# Side-chain changes in a minibinder for biotin carboxyl carrier protein

A site made of β-strands and their connecting loops poses a mixed chemical problem: a binder must accommodate polar backbone groups, nonpolar side chains and nearby charges while displacing the water around them. The target here was the bacterial biotin carboxyl carrier protein of acetyl-CoA carboxylase, and the binder had 74 residues. All structures and outcomes were computed, not measured, and real binding may differ.

Target sequence: MVGTFYRAPSPNVEPYVQEGDVVKEGQILCIIEAMKLMNEIESKAAGRIVKILVENGHGVEYGQPLFLIEPGR

Starting binder: GNDDDDGELGYYFLQFAPLPGPNGEVERLFEASKVFYENATAEQRRELLDAVESRDWERAREILLDFAERLEAQ

In silico complex, binder last:
Amino acid sequence: MVGTFYRAPSPNVEPYVQEGDVVKEGQILCIIEAMKLMNEIESKAAGRIVKILVENGHGVEYGQPLFLIEPGR
Amino acid sequence: GNDDDDGELGYYFLQFAPLPGPNGEVERLFEASKVFYENATAEQRRELLDAVESRDWERAREILLDFAERLEAQ
Repeated sequence: MVGTFYRAPSPNVEPYVQEGDVVKEGQILCIIEAMKLMNEIESKAAGRIVKILVENGHGVEYGQPLFLIEPGR
Repeated sequence: GNDDDDGELGYYFLQFAPLPGPNGEVERLFEASKVFYENATAEQRRELLDAVESRDWERAREILLDFAERLEAQ
């Protein structure tokens, strides 16, 4: 099953996170839209976003890496 | 362990696209990334980073899952 990756809840809103941001467990990182449902994706780790691996509006497969996070910061 | 104690690279944890329904694939990837984060050598971390920087997602997943499978077996 395939979804669409969005960095923000709508086109004119600031992205949830940027590279370099420190995030907490449970913090919303992005949305994946599948079957007309918007799923807010929460971080499973506290840490620093090192890299955002997917471009906004691009398709993703489930199990695809989305973020590279450096824990412990 | 060897002389690869490099704190500047830190440890990386990959956040994955969740799967709808109960197939366990994303959970295995999270567990594998946690195990990798806790146990991998600097060389193994470099290999994962190379795959990620090359956008070779299949290889990145293989590195994580293979590492976790080997650790579970012994």

In the starting model, the binder's strand and the loop following it formed backbone hydrogen bonds along target residues G63 to I69, with helices on either side. Each variant was built from and compared with the best design so far, called the parent. All changes were made in the binder.

## 1. F16->D

Binder F16, in the strand, rested against target G63 and P65. With aspartate in its place, the parent was predicted to remain the better binder. The variant could not be positioned reliably, so its contacts were unknown. A small charged group probably substituted poorly for a ring covering glycine and proline.

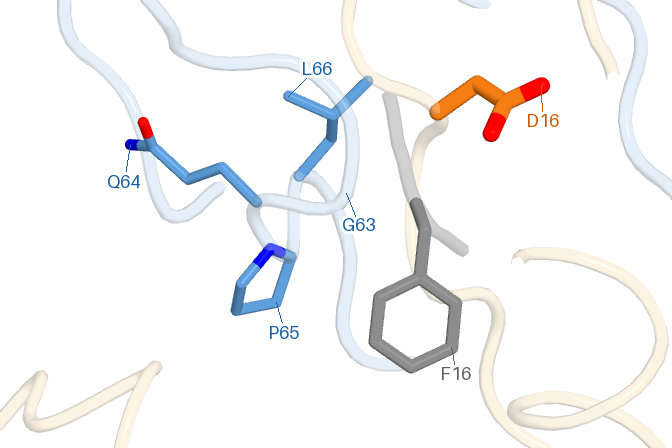
F16->D laid onto the parent's pose near target G63, Q64, P65 and L66, with the old side chain gray, the new one orange and target residues blue. These views use one predicted model apiece and draw its polar contacts as dashes; the description keeps to bonds found in a majority of the models.

## 2. L29->H + V52->F

Both residues lay in binder helices, where L29 grazed target G63 and V52 contacted target L53. Modeling suggested that the pair of changes cost affinity. No dependable pose emerged. A polar histidine or a bulky phenylalanine could have disturbed helix packing, but their effects were not separated.

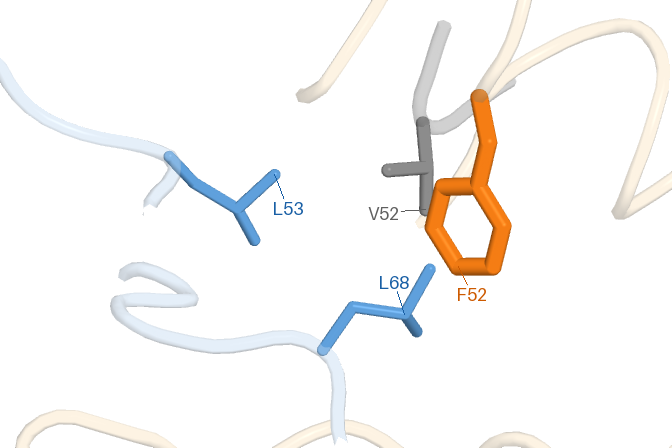
V52->F beside target L53 and L68.

## 3. L9->F

Binder L9, in the first helix, had no persistent contact with the target. The predicted effect of phenylalanine was neutral, and the parent was kept. The ring did not engage the target either, which probably explained the tie, although binder Y12 gained contact with target E70.

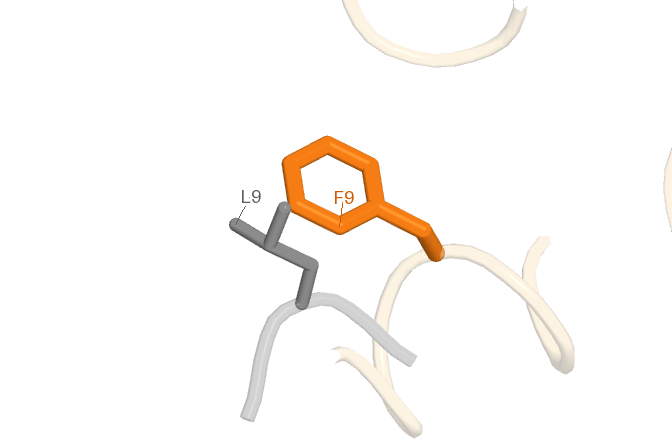
L9->F with the parent laid onto the new pose and no target residue close enough to draw.

## 4. L19->F + R55->K

In the binder's loops, L19 lay against target Y62 and R55 only brushed target L53. Predicted affinity was maintained, and neither change was adopted. F19 reached target V2, G3, I32 and A34 instead of Y62, while K55 made no lasting contact. Binder Y12 lost target L68 and binder F13 lost target P71, so gains and losses may have canceled.

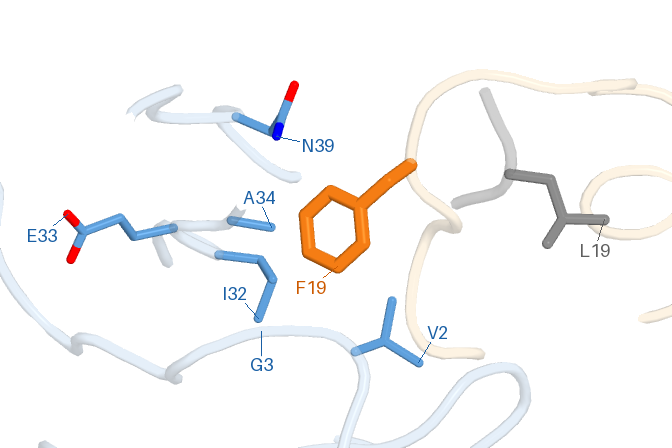
L19->F near target V2, G3, I32 and A34, with the parent laid onto the new pose.

## 5. F13->M + Q15->I

In the binder's strand, F13 touched target K44, A45 and P71. Q15 lay against target L29 and F67 and hydrogen-bonded to the backbone of target E42 and K44. The variant was predicted to outperform the parent and replaced it.

Both positions kept their backbone hydrogen bonds. M13 retained P71, and binder F30 gained target A45. I15 gave up the glutamine's side-chain hydrogen bonds but contacted target L29, F67 and I69. Isoleucine favors strands and plausibly suited this nonpolar cluster, although the credit could not be assigned to either change alone.

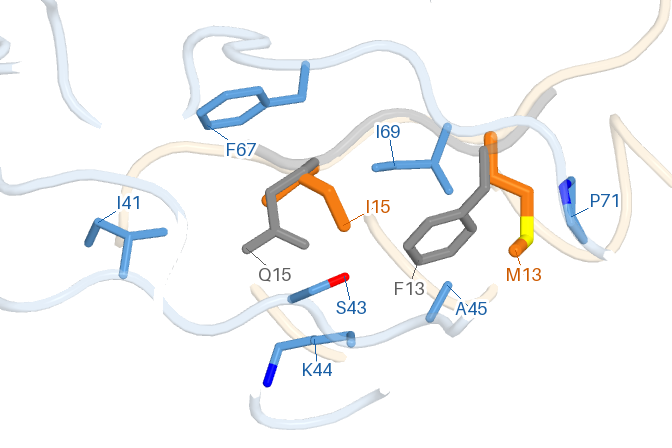
F13->M + Q15->I among target K44, A45, F67, I69 and P71.

## 6. L19->I + F30->M

Binder L19 contacted target Y62, and F30, in the second helix, covered target K44 and A45. Modeling indicated that the variant lost affinity. I19 still met Y62, but M30 kept only K44. Binder M13 also lost target P71, while binder V52 gained target P65. Thinner coverage around A45 and P71 was a possible cause, though branching at position 19 may have contributed.

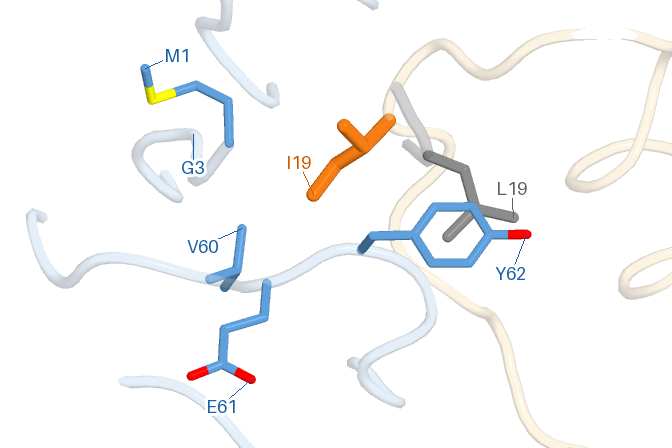
L19->I near target V60, E61 and Y62, with the parent laid onto the new pose.

## 7. I15->T + F16->V

Binder I15 sat against target L29, F67 and I69, and its neighbor F16 against target G63 and P65. The computed binding verdict was unfavorable. T15 kept the backbone hydrogen bonds but none of the side-chain packing, and V16 reached only G63. Both replacements suit strands, so the loss more likely reflected reduced nonpolar contact at one or both positions.

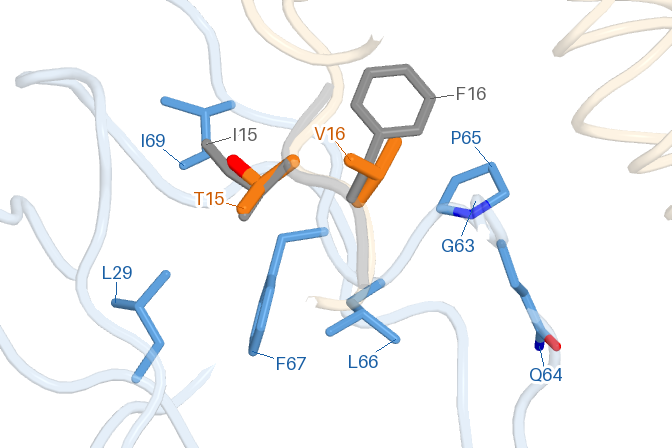
I15->T + F16->V beside target L29, G63, P65, F67 and I69.

## 8. S54->A

Binder S54, in the third helix, made no sustained contact with the target. Expected affinity was unchanged with alanine, and the parent stayed. A54 was also clear of the interface, so removing the hydroxyl probably mattered little.

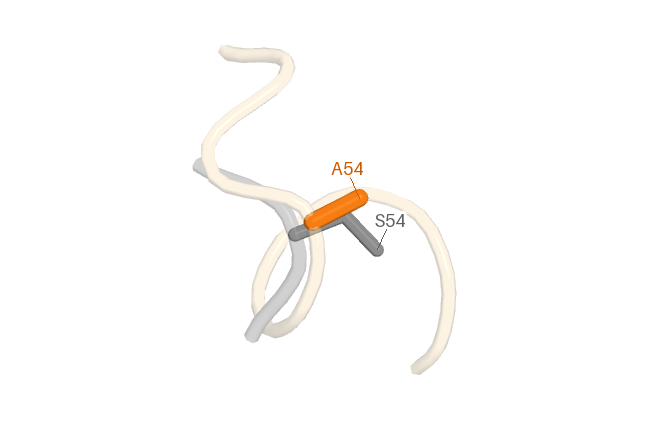
S54->A, with no target residue close enough to draw.

## 9. E27->A

Binder E27, in the second helix, made only marginal contact with target K44. The parent was predicted to bind better than the alanine variant. A27 had no stable target contact. Because opposite charges attract without close packing, the glutamate may have contributed more than its slight contact implied.

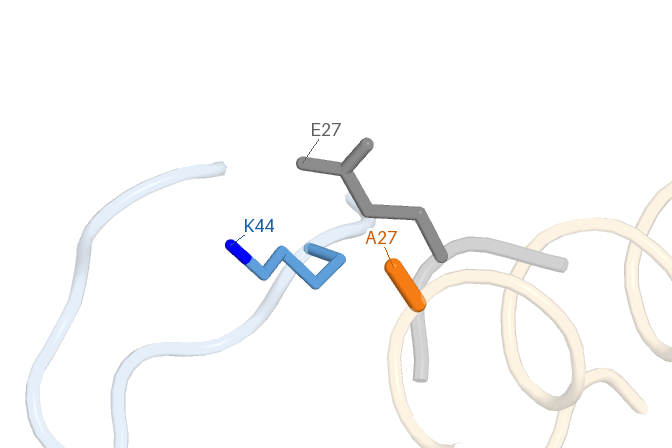
E27->A near target K44.

## 10. F16->Y + E27->F

Binder F16 covered target G63 and P65, while E27 lay at the fringe of target K44. Modeling suggested that affinity fell after these changes. Y16 kept both contacts and added target Q64, but F27 did not engage the target, and binder R61 lost its packing against G63. Removing the charge at position 27 had already been unfavorable, so the tyrosine was not necessarily responsible.

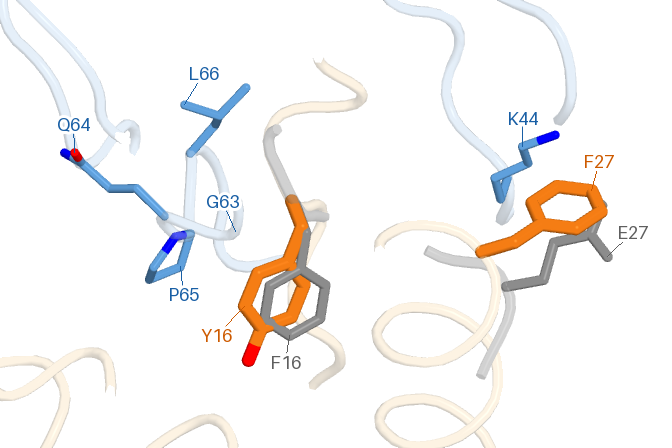
F16->Y + E27->F near target K44, G63, Q64 and P65.

## 11. L14->D

Binder L14, in the strand, contacted target P65 and L68. The prediction for aspartate was unfavorable. D14 made a backbone hydrogen bond to target F67 but lost both side-chain contacts. Binder M13 also lost target P71, and binder I15 lost target L29. A carboxylate is costly to remove from water and probably fitted this nonpolar surface poorly.

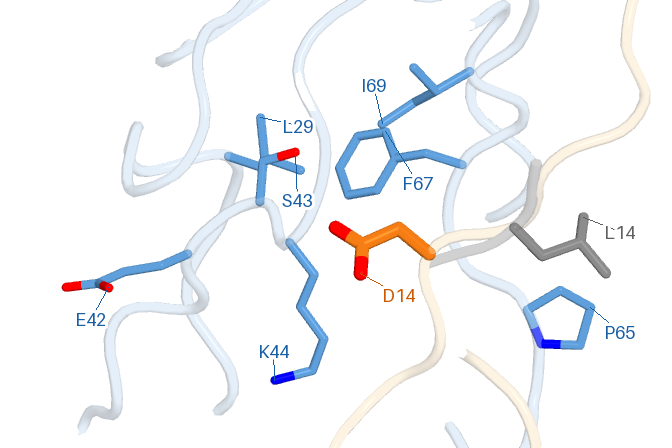
D14 from the L14->D change, with target residues including L29, P65, F67 and I69.

## 12. Y12->R

Binder Y12, in the loop before the strand, lay against target L68 and I69. Predicted affinity worsened with arginine. R12 kept those contacts and added target V50 and E70, but formed no salt bridge with the latter. The wider reach apparently did not compensate for replacing a ring with a flexible, charged side chain beside nonpolar residues.

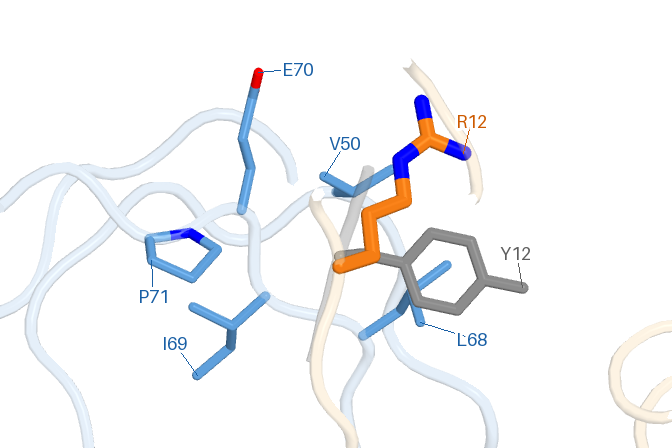
Y12->R beside target V50, L68, I69 and E70.

## 13. L14->W

The parent's L14 spanned target P65 and L68. With tryptophan there, the variant was expected to bind less well. W14 retained P65 but not L68, although binder M13 gained target A45 and binder I15 gained target S43. Aspartate had also lost L68, suggesting that this position needed leucine's shape as well as its nonpolar character.

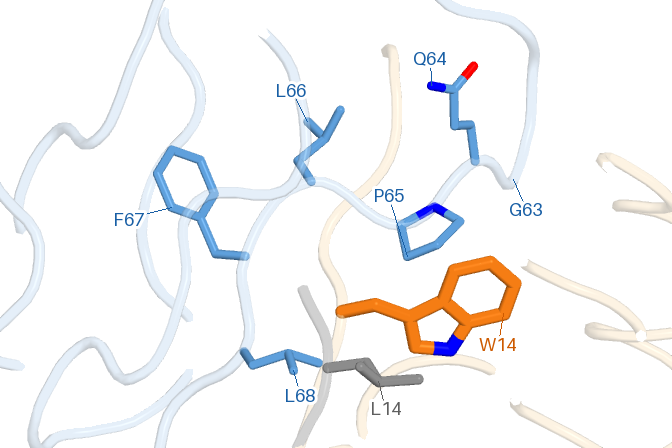
L14->W beside target P65, F67 and L68.

## 14. Y12->F

Binder Y12 touched target L68 and I69, and this change removed only its hydroxyl. Modeling suggested a gain in affinity, and the variant became the parent. F12 contacted only L68, but binder V52 now joined it there and binder W57 reached target L53. Together with the arginine result, this suggested that a wholly nonpolar ring let the binder settle more closely around these target leucines.

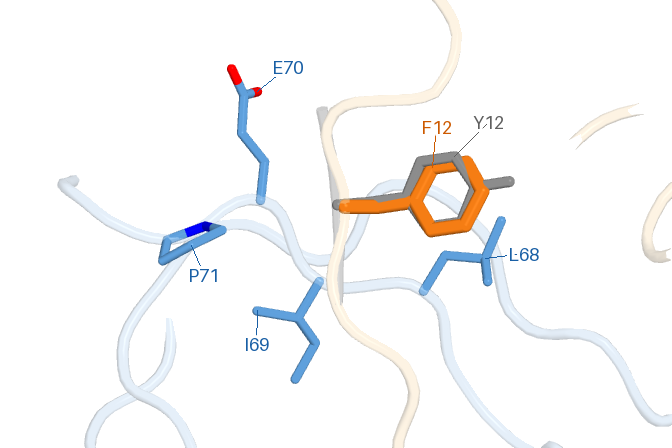
Y12->F beside target L68, I69 and E70.

## 15. I15->Y

Binder I15 occupied the cluster formed by target L29, F67 and I69. The computed verdict on tyrosine was strongly unfavorable. Y15 lost L29 and extended toward target S43, K44 and A45, hydrogen-bonding to them. Binder V26 gained a hydrogen bond with target Y62, but binder F30 lost target A45 and binder W57 lost target L53. The ring was probably too long for the cluster, and the new polar contacts did not offset the disturbed packing.

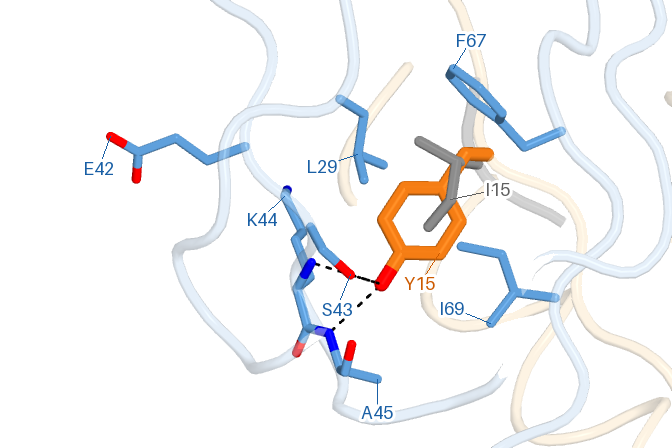
I15->Y among target L29, S43, K44, A45, F67 and I69.

## 16. F16->L

Binder F16 lay over target G63 and P65. With leucine, predicted affinity dropped sharply. L16 merely skimmed target G63, Q64 and L66. Binder F12 gained target I69, but binder R55 and R61 lost their hydrogen bonds to the backbone of target L53 and G63, respectively. Nonpolar character alone seemed insufficient here, probably because a flat ring fitted the glycine and proline surface more closely.

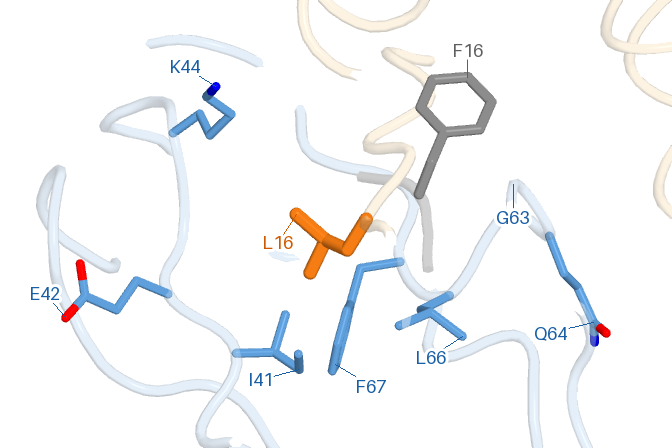
F16->L near target G63, Q64, L66 and F67.

## 17. M13->W + A17->Y

Binder M13 contacted target P71. A17, just past the strand, touched target L66 and made backbone hydrogen bonds with target G63 and Q64. The parent was predicted to be by far the better binder.

W13 added target A45, and Y17 added target I32, V60, E61 and Y62. However, the pose shifted, binder F16 lost G63, and binder L19 lost contacts with I32 and E61. One or both large rings probably forced the binder out of its earlier position.

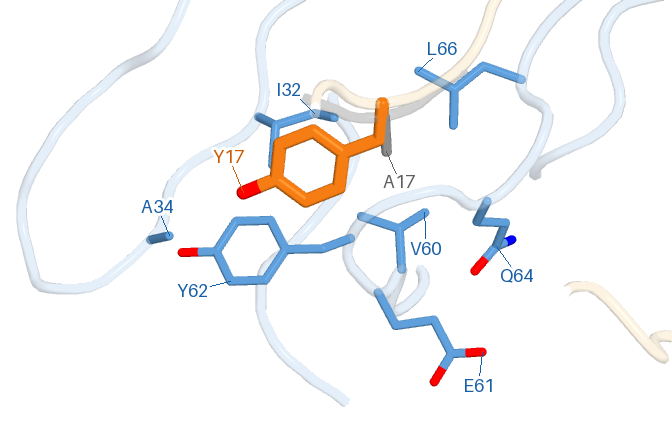
A17->Y among target I32, V60, E61, Y62 and L66.

## 18. G7->A

Binder G7, in the first helix, had no regular contact with the target. Modeling indicated that alanine raised affinity, and the change was carried forward. The new methyl group met target V50, and binder E27 formed a salt bridge with target K44. Binder D6 also came near the like-charged target E70. Alanine may have both steadied the helix and filled a small gap, outweighing any repulsion.

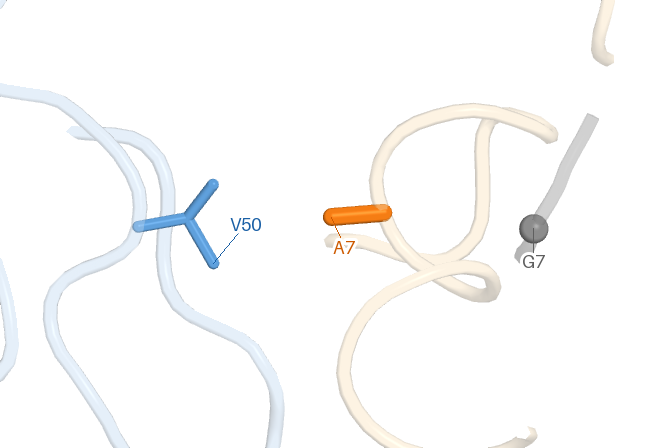
G7->A beside target V50, with the parent laid onto the new pose.

## 19. Y37->A

Binder Y37, in the second helix, rested on target P71. The predicted effect of alanine was a large loss of affinity. A37 no longer reached the target. The contact of binder A7 with target V50, the salt bridge to target K44 and the approach of binder D6 to target E70 all disappeared, while binder V52 gained target L53. Aromatic rings pair well with proline, and this one may have anchored that end of the interface.

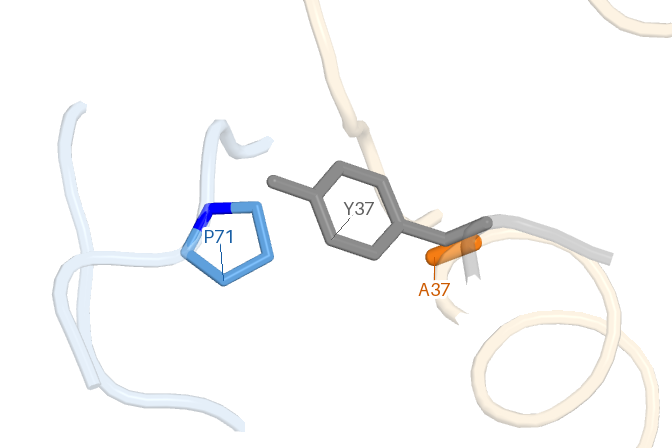
Y37->A beside target P71.

## The resulting design

The best design was variant 18, which carried G7->A + Y12->F + F13->M + Q15->I. It was predicted to bind far better than the starting design, and its interface was modeled with confidence.

Final binder: GNDDDDAELGYFMLIFAPLPGPNGEVERLFEASKVFYENATAEQRRELLDAVESRDWERAREILLDFAERLEAQ

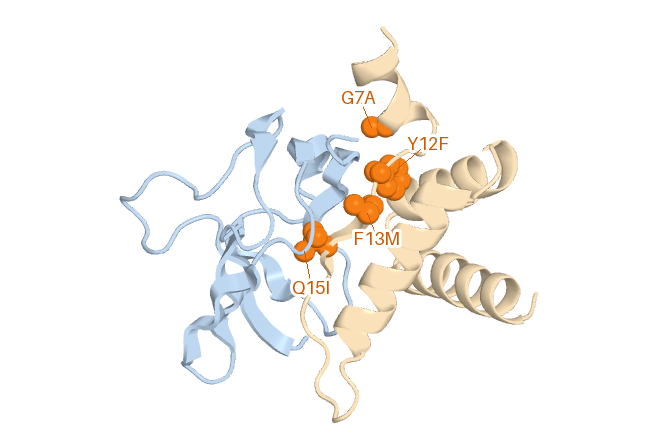
The final complex, with the target pale blue, the binder pale orange and side chains that differ from the start as orange spheres.

## What the predictions favored at this site

The predictions favored a binder whose backbone paired with target G63, Q64, L66, F67 and I69, supported by closely fitted nonpolar side chains. Binder position 14 was best served by leucine against target P65 and L68, and position 16 by phenylalanine over target G63 and P65. Isoleucine at 15, facing target L29, F67 and I69, was favored in combination with methionine at 13.

Around the strand, the models preferred phenylalanine at binder position 12 against target L68, alanine at 7 against target V50, tyrosine at 37 on target P71, and glutamate at 27 near target K44. Changes at binder positions 9 and 54, away from the target, made little difference.

The predictions argued against charged side chains at binder positions 12, 14 and 16, against giving up the rings at 16 and 37, and against bulky aromatics at 14, at 15, or at 13 and 17 together. Additional contacts were often no advantage when they came at the expense of existing packing.